# Exploring an antibody interface with an XRE family regulator

The target is a bacterial XRE family transcriptional regulator: MGNKYTVPLNVGAIRESCFRPADKWTPPTGDELRYLLENVLNLSQEGLARHVGVNGRTVRRWVNGESDIAYSVWCILCIDAGLPPIWK

The starting antibody Fv pairs heavy (HC) and light (LC) variable domains: VH: QVHLVQSGAEVKKPGASVKVSCKASGYDFTVYQAHWVRQAPGQRLEWMGWIFVRLGSARYSQKFQDRVTITRDTSASTAYMELSSLRSEDTAVYYCALQGLGYDVGGLAIWGQGTMVTVSS VL: DIVMTQSPDSLAVSLGERATINCKSSQNLRYGNSENIFLAWYQQKPGQPPKLLFYWASTRASGVPDRFSGSGSGTDFTLTISSLQAEDVAVYYCHQYVTPTRTFGGGTKVEIK

The site combines helical target residues (D31, R34, Y35, E38–L41, I79–A81) with loops (P8–A13, N42, G82, L83). Numbering runs sequentially along each chain, and residues without an HC or LC label belong to the target.

Every structure and change in binding here is computed, not measured. Each variant is built on and compared with the parent sequence, the best design so far.

## 1. LC P100M

LC P100, in CDR-L3, rests against E38 and N39. Can flexible methionine take its place?

Result: The variant is predicted to bind far worse, and no reliable pose emerges. Proline's rigid ring may hold the loop in a shape that fits this helix.

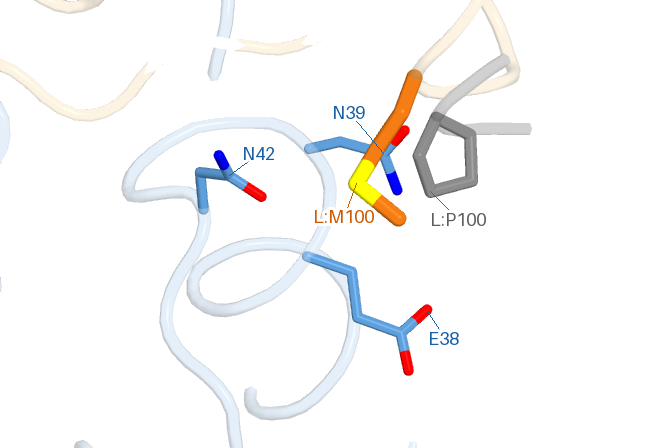
LC P100M near target E38, N39 and N42, with the old side chain gray, the new one orange and target residues blue. Each close-up shows one of several predicted models, with close polar atoms joined by dashes; the discussion ignores those that don't recur across predictions.

## 2. HC A58H

In CDR-H2, the backbone of HC A58 hydrogen-bonds to N42. What happens with histidine here?

Result: The substitution is computed to be strongly unfavorable. The binding pose becomes uncertain, so crowding by the larger ring is only a possible explanation.

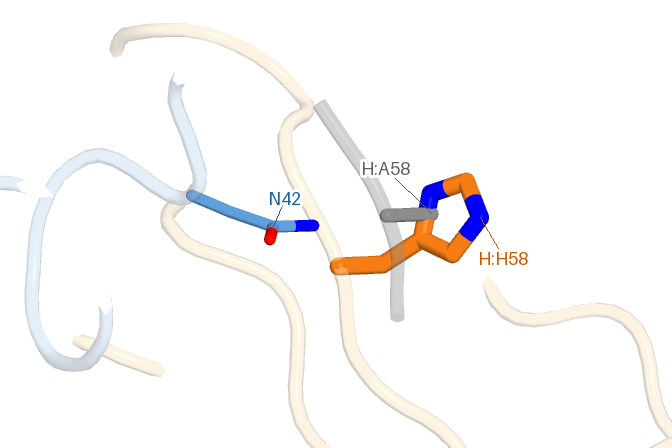
HC A58H beside target N42.

## 3. HC R54N and S57T

Both sit in CDR-H2. HC R54 lies against D80 and hydrogen-bonds to its backbone; HC S57 touches N42 and bonds to the L41 and N42 backbone. How do asparagine and threonine fare together?

Result: This variant is predicted to bind better and becomes the parent sequence. HC N54 keeps the D80 bond without the packing. HC T57 retains serine's contacts and bonds to N42 through its own backbone, while HC F52 gains contact with V40. Compact polar groups may suit this exposed target backbone, but neither substitution can be credited alone.

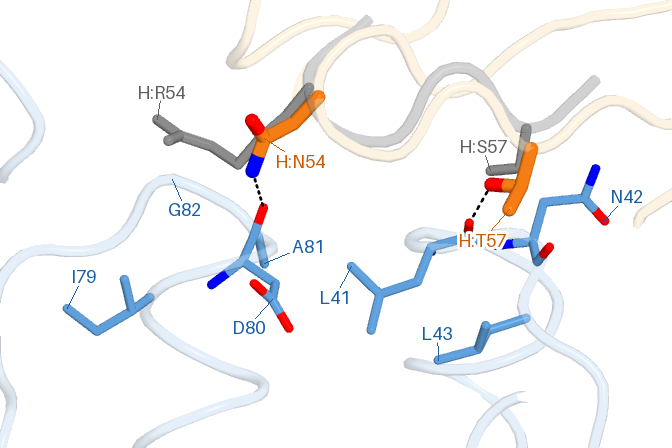
HC R54N and S57T with target L41, N42 and D80.

## 4. HC A58T

Would threonine, smaller than histidine but branched, suit the position where HC A58 bonds to N42?

Result: It is predicted to be harmful. Position 58 keeps its bond, and HC G102 gains a backbone bond with N10. However, HC T57 loses its bonds to N42 and HC F52 leaves V40, suggesting that branching disturbs this version of the loop.

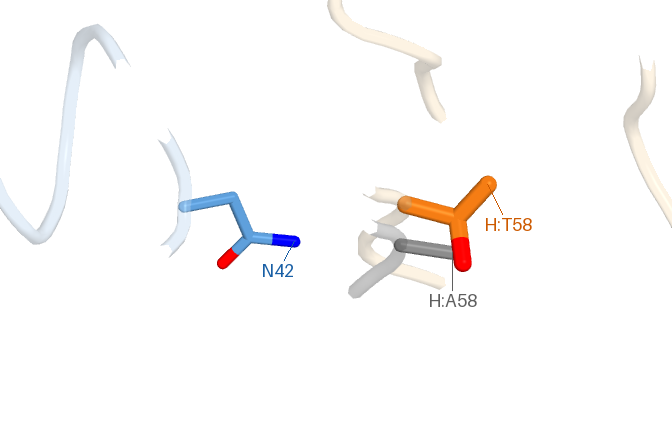
HC A58T next to target N42.

## 5. HC F52N

HC F52, in CDR-H2, packs against V40, L41, D80 and A81. What follows when a small amide replaces the ring?

Result: The change is computed to be favorable and is carried forward. HC N52 hydrogen-bonds to the V40 backbone and still touches L41. HC N54 gains packing on D80 and HC L55 on L43, although some contacts elsewhere fade, including the HC T57 bond to the N42 backbone. Satisfying a backbone polar group may matter more here than covering it with a ring.

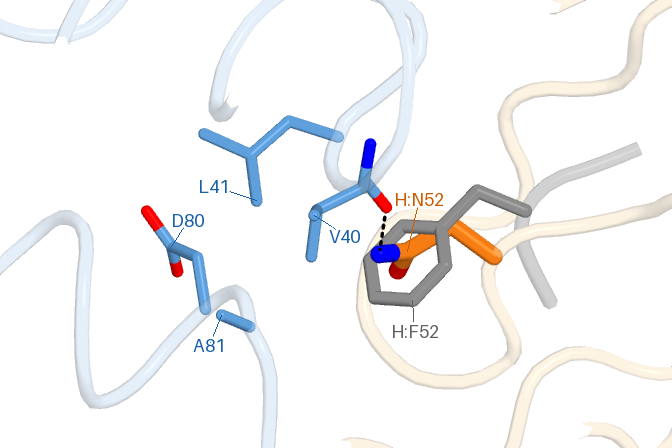
HC F52N among target V40, L41, D80 and A81.

## 6. HC G102F

HC G102, in CDR-H3, only brushes P8, L9 and V11. What does an aromatic side chain do here?

Result: Predicted binding is about the same, so the parent sequence stays. HC F102 packs on P8 and L83, showing that added contact need not bring a computed gain.

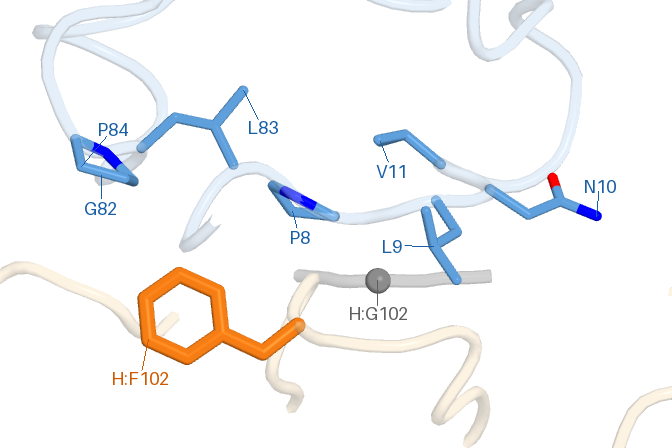
HC G102F near target P8, L9, V11 and L83.

## 7. HC L101I

Neighboring HC L101 touches V40 and A81. Does moving its branch point matter?

Result: Isoleucine is predicted to be harmless but no improvement, and is not kept. It holds A81 and trades V40 for L83, plausibly an even exchange of hydrophobic contacts.

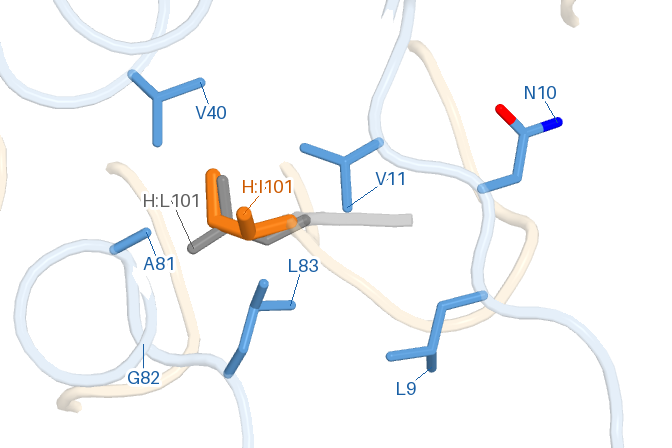
HC L101I with target V40, A81 and L83.

## 8. HC Y32Q and Y103F

HC Y32, in CDR-H1, has no lasting target contact, and HC Y103, in CDR-H3, now just grazes L9. What comes of changing both tyrosines?

Result: The pair is computed to be neutral and is set aside. Neither new residue engages the target steadily, so there was probably little to lose.

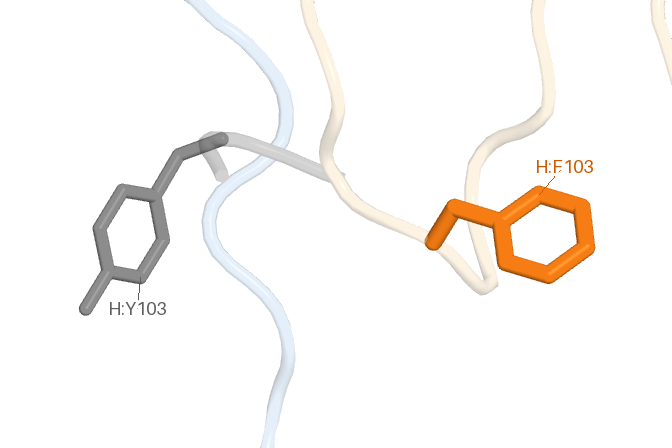
HC Y103F, with the old binder laid onto the new pose and no target residue close enough to draw.

## 9. LC T99L

LC T99, in CDR-L3, sits at the fringe of N39. How does hydrophobic leucine compare?

Result: Predicted binding hardly moves, and threonine remains. Leucine likewise only skims N39, apparently finding no surface to bury.

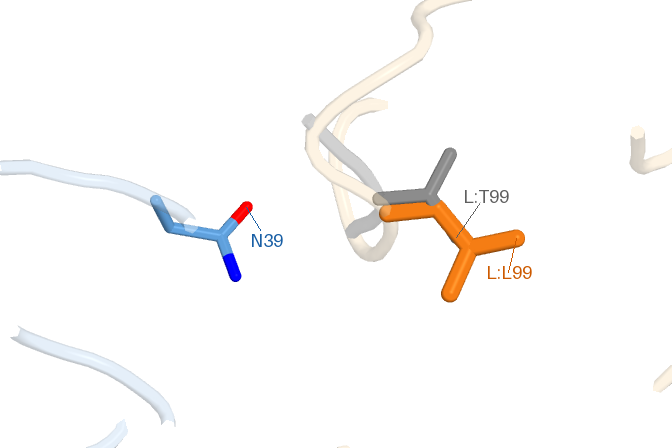
LC T99L beside target N39.

## 10. HC L55A

HC L55, in CDR-H2, packs on L41, L43 and D80. What is the effect of trimming it to alanine?

Result: The variant is predicted to bind better and becomes the parent sequence. Alanine makes only glancing contact with L41 and D80. HC N52 gains a bond to the A81 backbone, HC N54 shifts its packing from D80 to G82, and HC R59 packs on N42, while HC N52 and T57 give up some packing. Less bulk may let the loop settle into better hydrogen-bonding geometry.

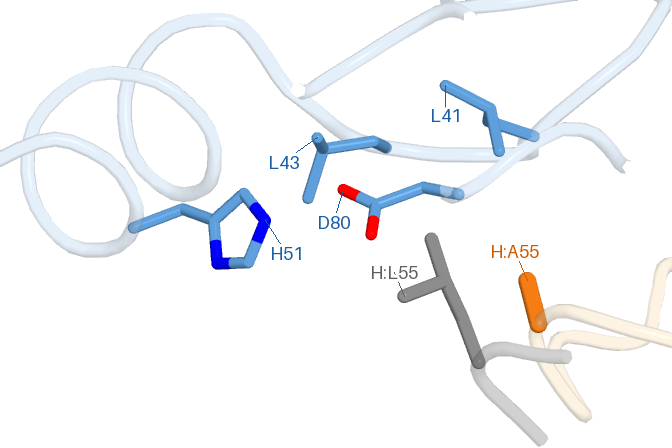
HC L55A near target L41, L43 and D80.

## 11. HC Y103S

In this parent sequence, HC Y103 leans on P8. What if serine replaces it?

Result: The substitution is computed to be neutral and is not adopted. HC S103 forms a backbone-to-backbone bond with V7, and LC Y31 adds a bond to the D31 backbone. These may offset the lost ring, or the ring may contribute little.

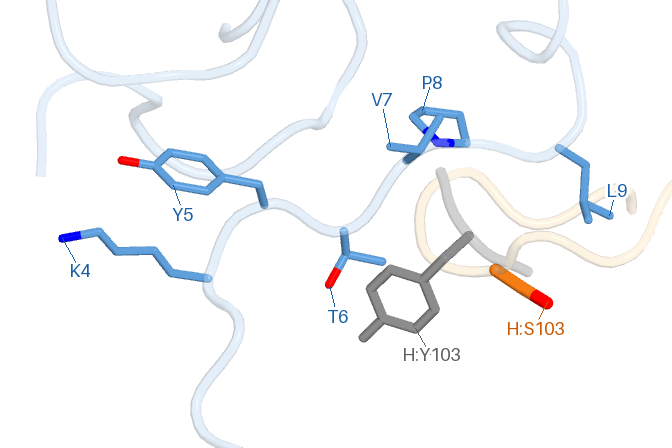
HC Y103S alongside target V7, P8 and L9.

## 12. LC Y31F

LC Y31, in CDR-L1, packs against A13, D31 and Y35 and hydrogen-bonds to the Y35 backbone. What does removing its hydroxyl do?

Result: Binding is predicted to be much worse. The ring still touches A13 and Y35 and exchanges D31 for R34, but the hydrogen bond disappears and LC S34 stops packing on A13. A new bond from LC R102 to N39 does not compensate. The hydroxyl probably anchors this loop to the helix.

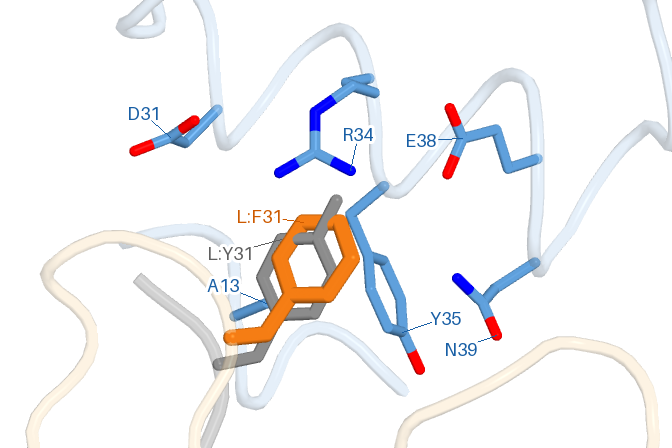
LC Y31F among target A13, D31, R34 and Y35.

## 13. HC D104E

HC D104, in CDR-H3, makes no persistent target contact. Does a longer acid behave differently?

Result: No real change is predicted, and aspartate stays. Glutamate has the same charge and also finds no steady partner on the target.

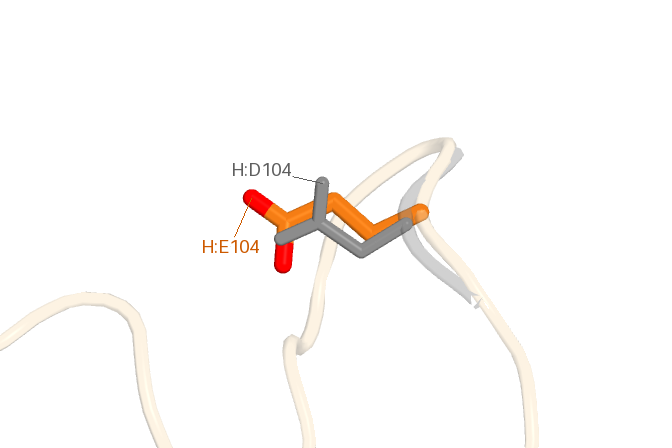
HC D104E, with no target residue close enough to draw.

## 14. HC A58T

HC A58 still bonds to N42, but the loop now carries HC N52 and A55. How does threonine fare in this setting?

Result: This time it is predicted to be harmless, though without benefit, so alanine is retained. The backbone bond persists and HC T57 gains packing on L41. The contrast with variant 4 suggests that tolerance here depends on the surrounding loop.

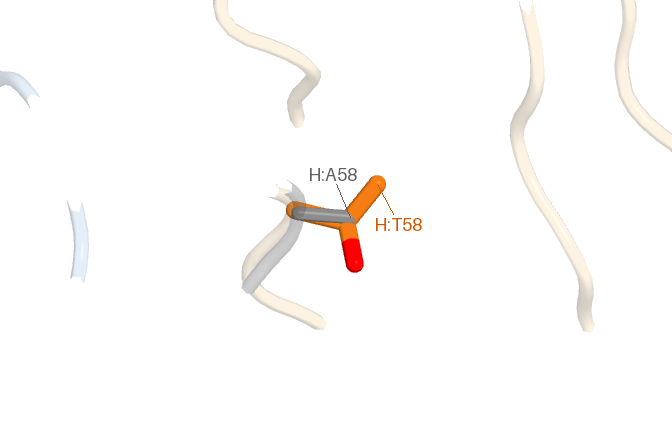
HC A58T, with no target residue close enough to draw.

## 15. LC N33D

LC N33, in CDR-L1, has no stable contact with the target. What does a negative charge do there?

Result: It is computed to make little difference and is not kept. Aspartate also stays unengaged, probably facing solvent.

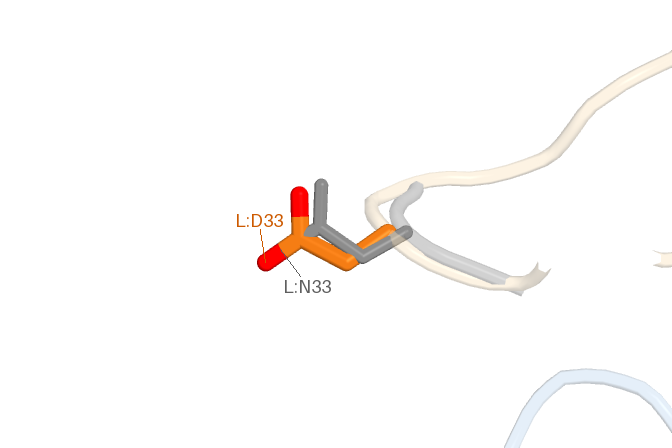
LC N33D, with no target residue close enough to draw.

## The final design

Variant 10 is the best overall, carrying HC F52N, R54N, L55A and S57T. It is predicted to bind far better than the start, with a confidently modelled interface.

Its sequence is: VH: QVHLVQSGAEVKKPGASVKVSCKASGYDFTVYQAHWVRQAPGQRLEWMGWINVNAGTARYSQKFQDRVTITRDTSASTAYMELSSLRSEDTAVYYCALQGLGYDVGGLAIWGQGTMVTVSS VL: DIVMTQSPDSLAVSLGERATINCKSSQNLRYGNSENIFLAWYQQKPGQPPKLLFYWASTRASGVPDRFSGSGSGTDFTLTISSLQAEDVAVYYCHQYVTPTRTFGGGTKVEIK

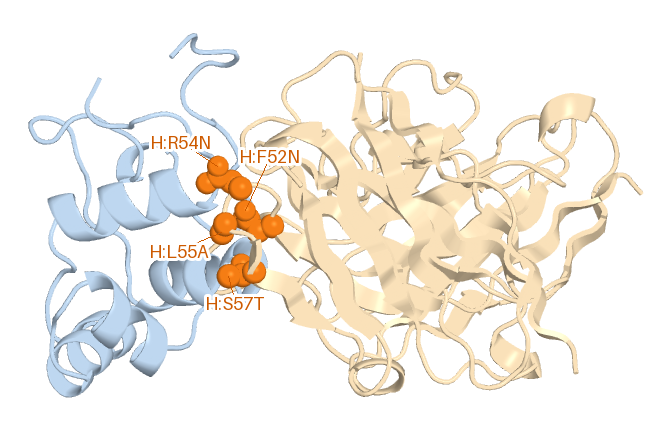
The final complex, with the target pale blue, the binder pale orange and side chains that differ from the start as orange spheres.

## What this target wants

The predictions favor hydrogen bonds to the target's backbone. In CDR-H2, compact polar side chains supply them: HC N52 to V40 and A81, HC N54 to I79 and D80, and HC T57 to L41. Small alanine is preferred to leucine at HC 55, and alanine is the safest choice tested at HC 58, whose backbone binds N42.

On the light chain, the predictions favor tyrosine at LC 31, offering both ring and hydroxyl to Y35, and proline at LC 100 against E38 and N39. Supporting contacts, not tested by substitution, come from HC Q33 and W50 around N39, and LC S34, N36 and F38 around G12 and A13.

The computed results argue against removing the LC Y31 hydroxyl, putting methionine at LC 100 or placing histidine at HC 58. Changes tried in CDR-H3 and at the interface's fringe bring no predicted gain, even when they add contacts.